Designing a minibinder for a Neisseria DUF2004 protein

A lone tyrosine sits on a strand of our binding site, on a surface rich in aspartate and glutamate. It belongs to our target, a DUF2004 domain-containing protein from Neisseria. Every structure and binding effect here is computed, and none is an experimental measurement.

The target sequence: MSIFHPYFQQLSTEGFDGEEDVLWEDELTVKGNLVEVSLWAENENSLPTKTLDAFAAFLSELEKADDAARAALTEYLKRDSRYIDFHTEDTQTSRDAAKFVRTMQLTYISLWAESPAFAVMDYMPANMESDEILAVKLHLDGSIFSIDWES

The starting binder, 68 residues long: RKLLSMLDLAMERNPEFRERFEEGADEWYERMEEAGDEFPSPDDAEREMYQVMYRKFRDDRLFLRAIQ

Folding the sequences together gives this model.
């Protein structure tokens, strides 16, 4: 089965094995940087037009979302120093939350066709070797509901 | 052509990537246990782990080399 959306074009779960998988992917520019974006879904029934419209609307304001996410990351790191402590344990670098967030790169955006649908923006340190992700989880209106250290 | 299947393909083709993946997976399971996280089944936990591994390794040079 397949569906069509003006922004996402042809979407099909042909070949899916009952598991979530990527239905659509692209590279979008956020503040001058290319960022990979993936749409994850289990089947077409989770993708009514209203949900696809909300995904497209979210993707049209990514610079605003990035601003909000970085502000939330700053507040998160002020309240919980464990992530910064992990990355600065053997160094004399600044532990200022706002400065640390400025060194982080938005590495990946994922859209999840769940009930309710949501977005995740992955941030990782760009000035050091690290595979440690801070995931900012957002409703499609751009409001943030969770920040999680994924690893 | 599922992205998670690409992880399996990369591990099949590149033993060095498999080693890196397995280290990351072990760390994920250790953190799950330390945090007391629960999943409905082992298959659900594995699916979550694979999604995290993809996000960690999608730009990894050994991964990218293996899937070309």
């Amino acid at each position: 089965m397949s569906i069509f959306h003006p922004y996402f074009q042809q979407l099909s779960t042909e070949g899916f094995d009952g598991e979530e998988d990527v239905l659509w992917e692209d590279e979008l520019t956020v503040k001058g940087n290319l960022v990979e974006v993936s749409l994850w879904a289990e089947n077409e029934n989770s993708l009514p037009t209203k949900t696809l419209d909300a995904f497209a609307a979210f993707l049209s304001e990514l610079e605003k979302a990035d601003d909000a996410a970085r502000a939330a990351l700053t507040e998160y790191l002020k309240r919980d120093s464990r992530y910064i402590d992990f990355h600065t344990e053997d160094t004399q670098t600044s532990r200022d939350a706002a400065k640390f967030v400025r060194t982080m790169q938005l590495t990946y955006i994922s859209l999840w066709a769940e009930s309710p649908a949501f977005a995740v923006m992955d941030y990782m340190p760009a000035n050091m070797e690290s595979d440690e992700i801070l995931a900012v989880k957002l409703h499609l209106d751009g409001s943030i509901f969770s920040i999680d250290w994924e690893s | 052509r599922k992205l998670l299947s690409m992880l399996d393909l990369a591990m099949e083709r590149n033993p060095e990537f498999r080693e890196r993946f397995e280290e990351g997976a072990d760390e994920w399971y250790e953190r799950m246990e330390e945090a007391g996280d629960e999943f409905p089944s082992p298959d659900d936990a594995e699916r979550e782990m694979y999604q995290v591994m993809y996000r960690k390794f999608r730009d990894d040079r050994l991964f990218l080399r293996a899937i070309q």

That tyrosine is target Y108, and at the outset Y54, R55 and R58 of the binder's third helix rest against it. From here on, residues are the binder's unless marked as the target's. Each step is compared with the baseline, the best design so far.

We begin with L4->R in the first helix, where leucine only grazes target W40. How does the variant compare with the baseline? It is predicted to bind far better, and we keep it. The binder shifts, R4 makes a backbone hydrogen bond to target E19, and R1 and K2 engage target V22 and G15, while R31 and K56 lose some packing. The gain may come from a better-seated N-terminus and extra positive charge near an acidic loop.

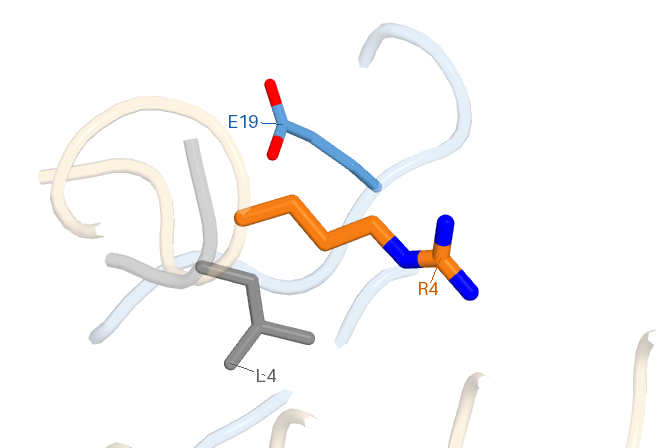
L4->R beside target E19, with the old side chain gray, the new one orange and the target residue blue. Throughout, dashed lines are the polar contacts of just the one model drawn; the text counts only contacts that most of the models share.

In the second helix, E27 lies near the similarly charged target E132. Is the E27->L variant a stronger binder? No, it is modelled as equivalent, and the baseline stays. Leucine brushes target S151, and R31 loses its salt bridge to target E132, perhaps cancelling any relief from repulsion.

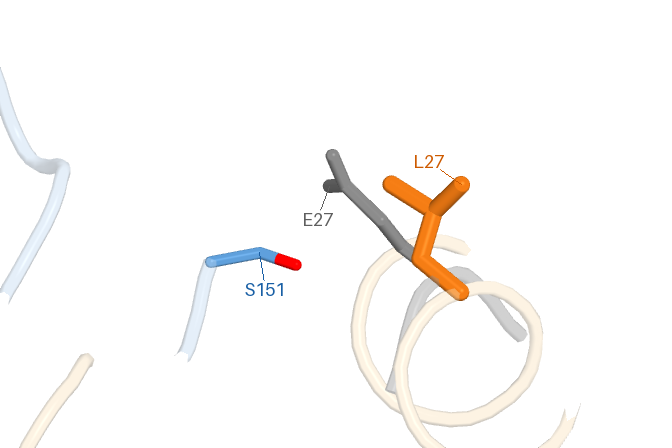
E27->L beside target S151.

R55, in the third helix, lies against target Y108 and forms salt bridges with target D122 and E150. True or false: would R55->A favor binding? False; predicted binding is far worse, so arginine stays. Alanine makes no lasting contact, and the binder sits differently. The long, charged side chain probably holds this helix in place.

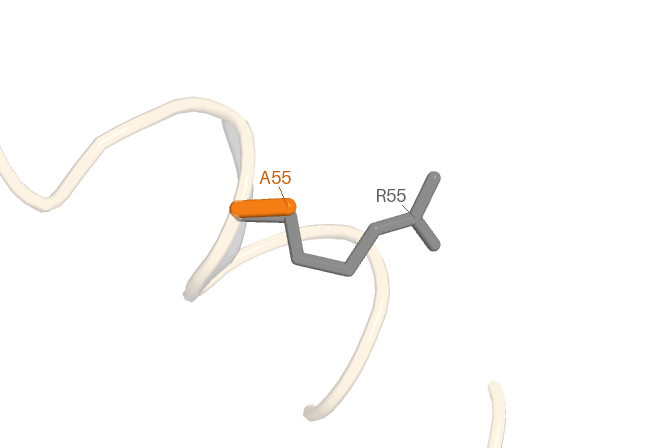
R55->A, with the old binder laid onto the new pose.

D37 sits in a loop with no steady partner, while V52 in the third helix leans on target E150. Does D37->R with V52->A improve binding? Yes, in the prediction, and both enter the baseline. R37 rests on target D148 and forms a salt bridge with it, and A52 still touches target E150. The new bridge plausibly outweighs the like charges now close together, R37 with target K137 and E48 with target D148, though neither change is tested alone.

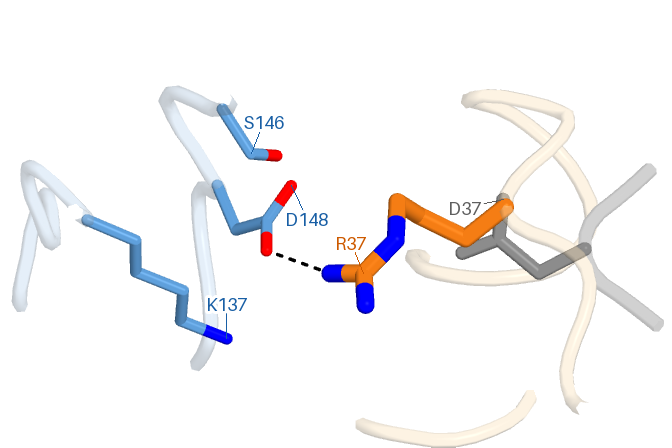
D37->R among target K137, S146 and D148.

Now take W28->Y and M32->N in the second helix, with R47->H and Y54->I in the third. W28 hydrogen-bonds to target E150, M32 touches target D148 and E150, R47 contacts target E20 and pairs with target E42, and Y54 rests on target W40. Can you tell me whether this version has improved binding? No, computed binding declines sharply, and we discard it. None of the replacements holds a contact, the binder shifts, and R1 lets go of target D21 and V22. Losing several supports probably explains the fall, but we cannot apportion the blame.

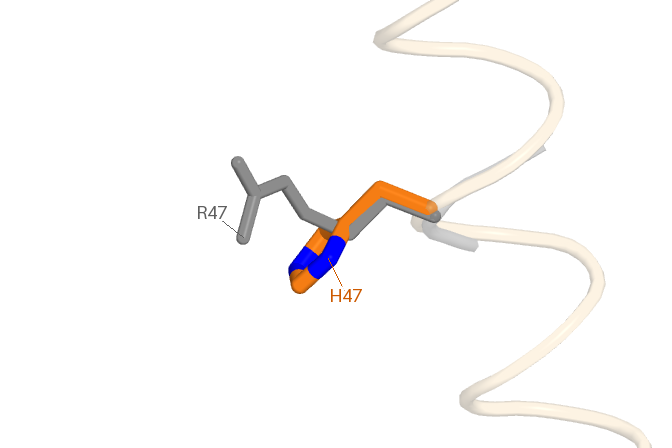
R47->H, with the old binder overlaid on the new pose.

M53, in the third helix, just reaches target E150. Would we regret ordering M53->F? Not really; expected binding is about the same, and the baseline stands. The ring settles against target S151, and R20 gains a salt bridge to target D131. These added contacts apparently count for little.

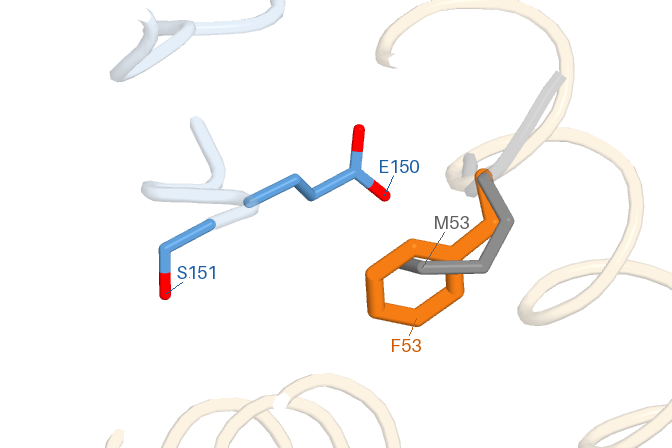
M53->F near target E150 and S151.

Return to R55, with its hold on target Y108, D122 and E150. Following R55->N, how does the binder compare with the baseline? It is predicted to bind far worse, and we drop the change. Asparagine finds no stable partner, and the binder adopts another orientation. Since alanine fares similarly, this position seems to need reach and positive charge, which a short polar group cannot supply.

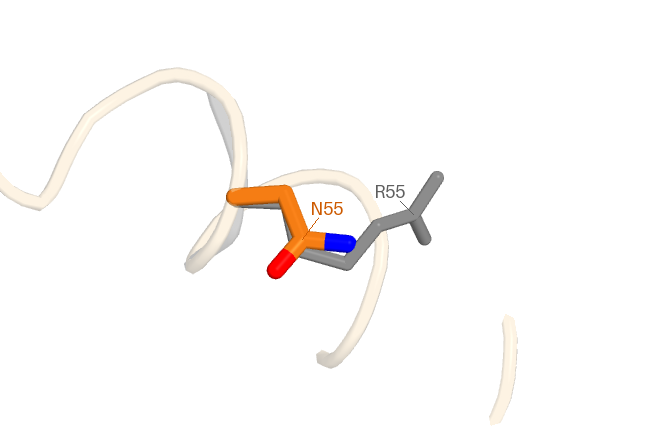
R55->N, with the old binder superimposed on the new pose.

W28 lies against target E150 and hydrogen-bonds to it, while K56 in the third helix pairs with target D131 and hydrogen-bonds to target S151. Is the variant with W28->R and K56->S a stronger binder? No, it is modelled as much weaker and is set aside. R28 bridges to target E150 but approaches the positive target K137. S56 only skims target I133, E150 and S151, and R31 loses its bridge to target E132. The missing ring, the missing lysine or both could be responsible.

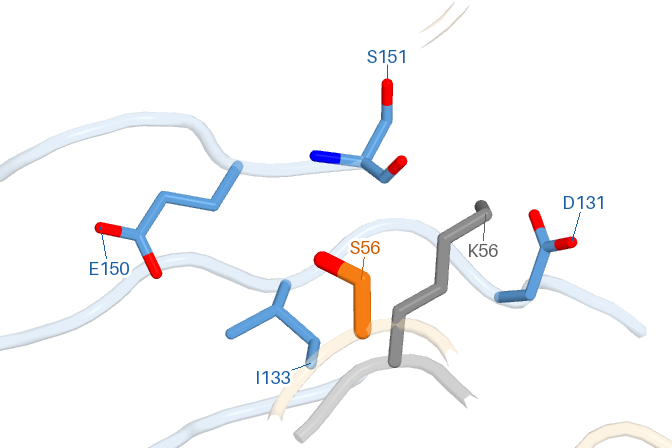
K56->S among target D131, I133, E150 and S151.

Consider E27->L, E30->A, R47->K and D59->K together. E27 is near target E132, E30 on the same helix has no steady contact, R47 meets target E20 and E42, and the loop residue D59 faces the like charge of target E36. True or false: would this set favor binding? True, as computed, and all four join the baseline. K59 now forms a salt bridge with target E36, K47 keeps arginine's partners, L27 grazes target S151 and A30 stays free. Q51 trades target E114 for target S115, and A52 leaves target E150. Turning repulsion into attraction at position 59 is a tempting explanation, especially as E27->L alone is neutral, but no variant isolates it.

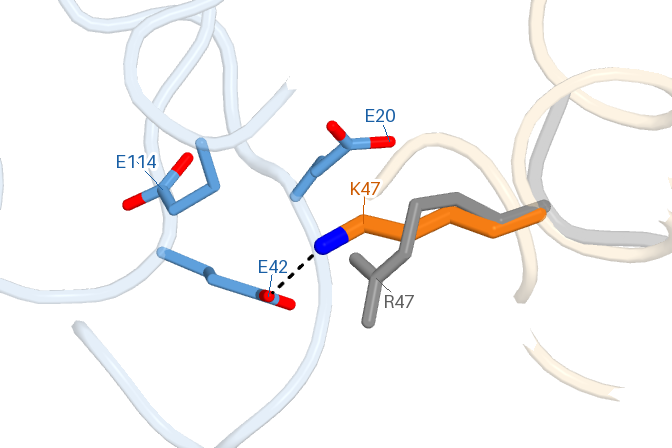
R47->K near target E20, E42 and E114.

E34, in the second helix, lies along target R82 and forms a salt bridge with it. Does E34->Y improve binding? No, the prediction is roughly neutral, so glutamate remains. Tyrosine still rests on target R82, and contact between the ring and the arginine may make up for the lost charge pair.

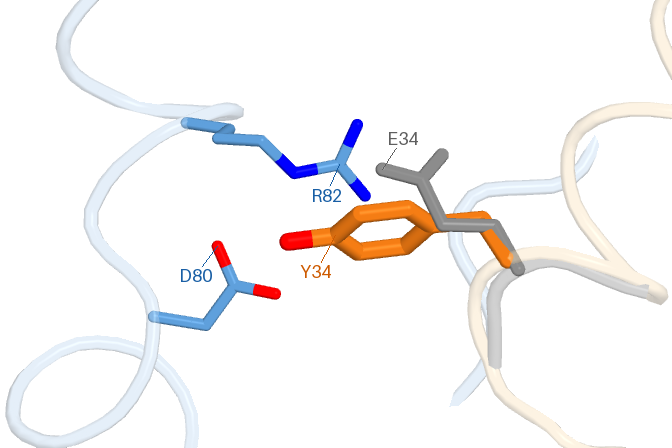
E34->Y beside target D80 and R82.

G24, also in the second helix, has no regular contact with the target. Can you say whether the G24->A version has improved binding? No, modelled binding is on a par, and we keep glycine. The added methyl brushes target S151, whose backbone gains a hydrogen bond from K56. Position 24 is probably too peripheral for so small a group to matter.

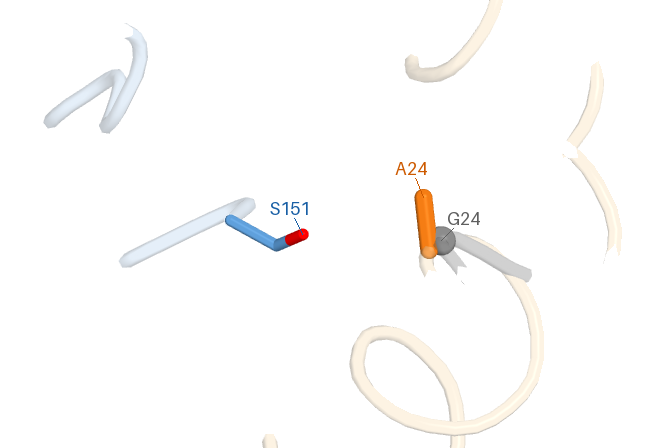
G24->A beside target S151.

Back to W28, which both touches and hydrogen-bonds to target E150. Is W28->F something we would regret ordering? Not really; predicted binding is essentially unchanged, and the baseline holds. F28 lies against target E150 with a hydrogen bond between their backbones, and M32 and A52 also gain contact there. Tryptophan itself thus seems dispensable. Tyrosine and arginine appear here only alongside other changes, so we cannot conclude that a ring is either necessary or sufficient.

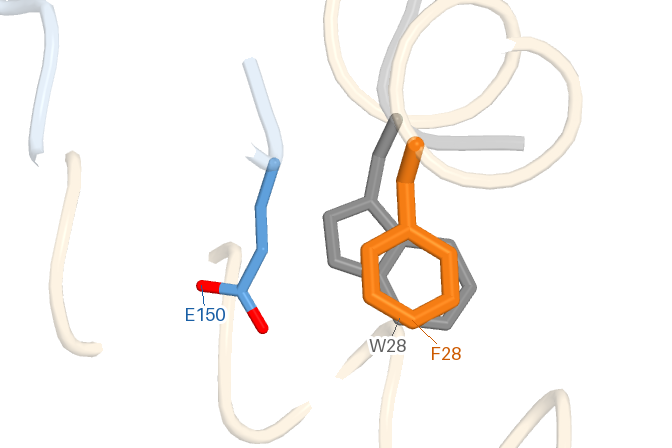
W28->F beside target E150.

K47 touches target E20 and pairs with target E42, while K56 touches target S151 and pairs with target D131. After K47->H and K56->S, how does the binder compare with the baseline? It is expected to bind far worse, so both lysines stay. H47 scarcely reaches target E20, S56 holds nothing, and the bridge from K2 to target D17 is among the losses elsewhere. Both replacements are shorter and largely uncharged, which likely suits these acidic partners poorly, although their separate costs are unknown.

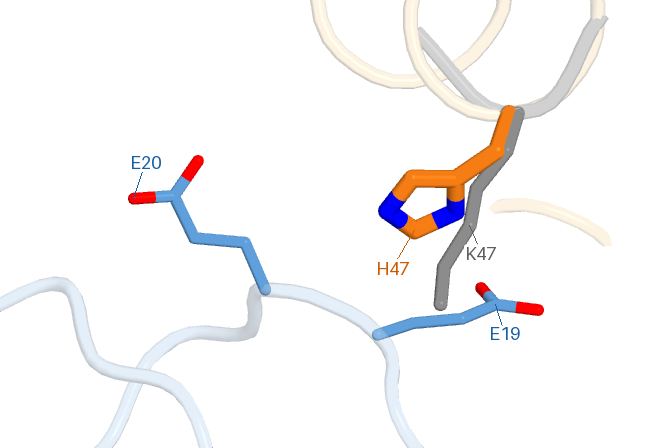
K47->H near target E19 and E20.

Now try K47->R alone, again starting from lysine's contacts with target E20 and E42. Is this variant a stronger binder? No, it is computed to be equivalent, and lysine remains. Arginine forms salt bridges with both glutamates, which suggests that either long, positive side chain serves here.

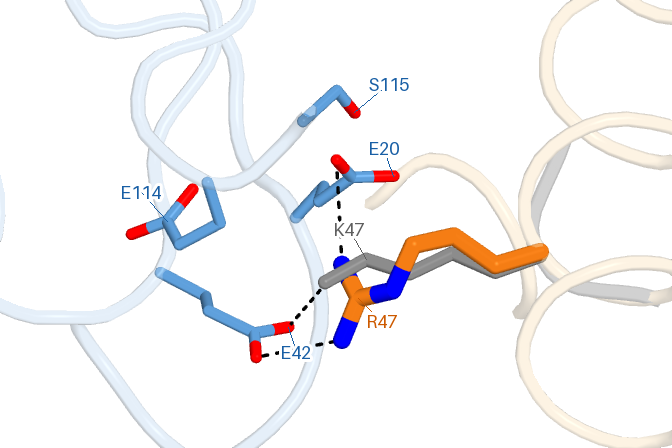
K47->R among target E20, E42, E114 and S115.

Next come R20->L and G24->S in the second helix, with P40->D and D60->N in loops. None of the original residues keeps a steady contact with the target. True or false: would these changes favor binding? False; predicted binding is much the same, and none is kept. S24 grazes target S151 while the other three stay clear, and R31 and K56 gain hydrogen bonds to target S151 and D131. These positions presumably tolerate change because they lie at or beyond the rim of the interface.

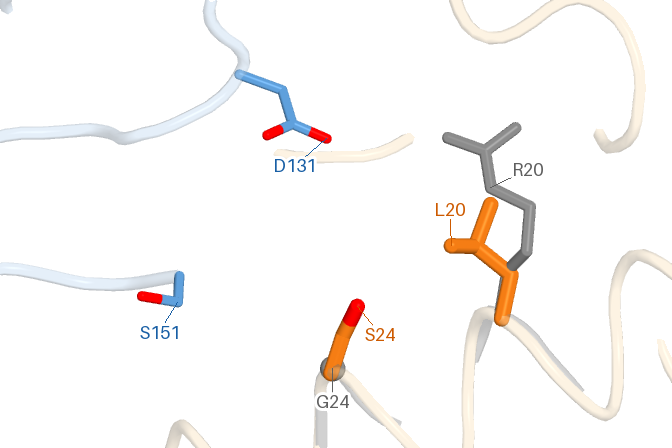
G24->S and R20->L, with target D131 and S151.

R31, in the second helix, pairs with target E132, rests on target W149 and hydrogen-bonds to the backbone of target S151. Does R31->Y improve binding? No, it is roughly neutral in the model, and arginine stays. Tyrosine hydrogen-bonds to target D148 and lies across target D148, W149 and E150, while M32 and R37 rearrange their contacts. One set of interactions seems to replace another of similar worth.

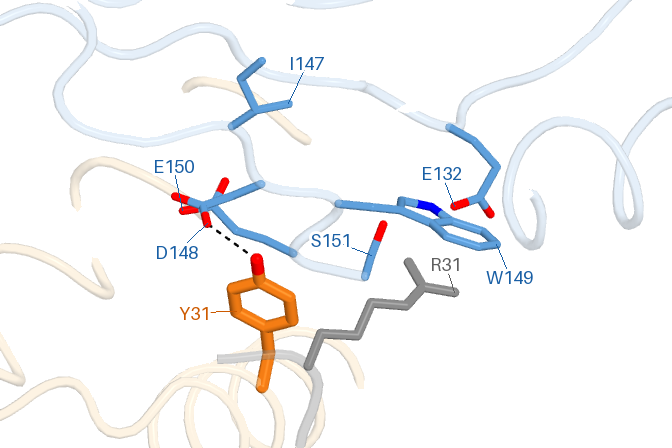
R31->Y among target E132, D148, W149, E150 and S151.

The best design overall carries L4->R, E27->L, E30->A, D37->R, R47->K, V52->A and D59->K. It is predicted to bind far better than the start, and its interface is modelled with confidence.

Its sequence: RKLRSMLDLAMERNPEFRERFEEGADLWYARMEEAGREFPSPDDAEKEMYQAMYRKFRKDRLFLRAIQ

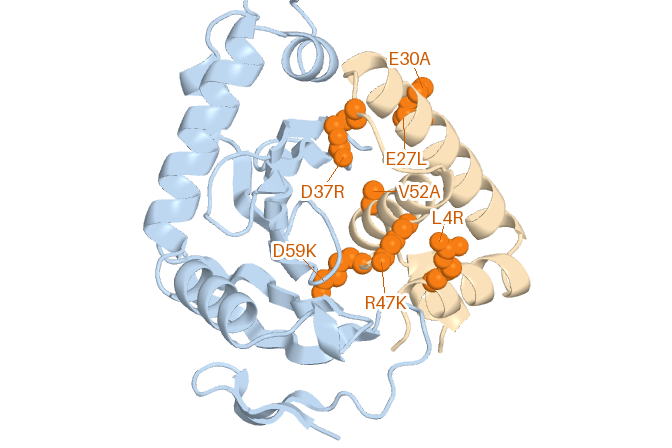
The whole final complex, with the target pale blue, the binder pale orange and the side chains that differ from the start as orange spheres.

So what does this target want from a binder? The predictions favor long, positive side chains that reach its acidic residues. The clearest case is R55, lying on target Y108 and bridging to target D122 and E150. Grouped changes also support lysine or arginine at 47 for target E42, lysine at 56 for target D131, lysine at 59 for target E36 and arginine at 37 for target D148. Arginine is strongly favored over leucine at 4, where the binder's N-terminus runs along target E19 to V22.

Around those charges, the favored design keeps bulky packing groups: tryptophan at 28 against target E150, where phenylalanine also serves, methionine at 32 against target D148, and tyrosine at 54 against target W40. Positions 24, 31, 34 and 53 accept the replacements tried without a clear gain. The predictions argue against a short, neutral residue at 55, against giving up the charges at 47 and 56 together, and against removing several packing contacts at once. More tentatively, they disfavor acidic side chains at 37 and 59, where the target offers acids of its own.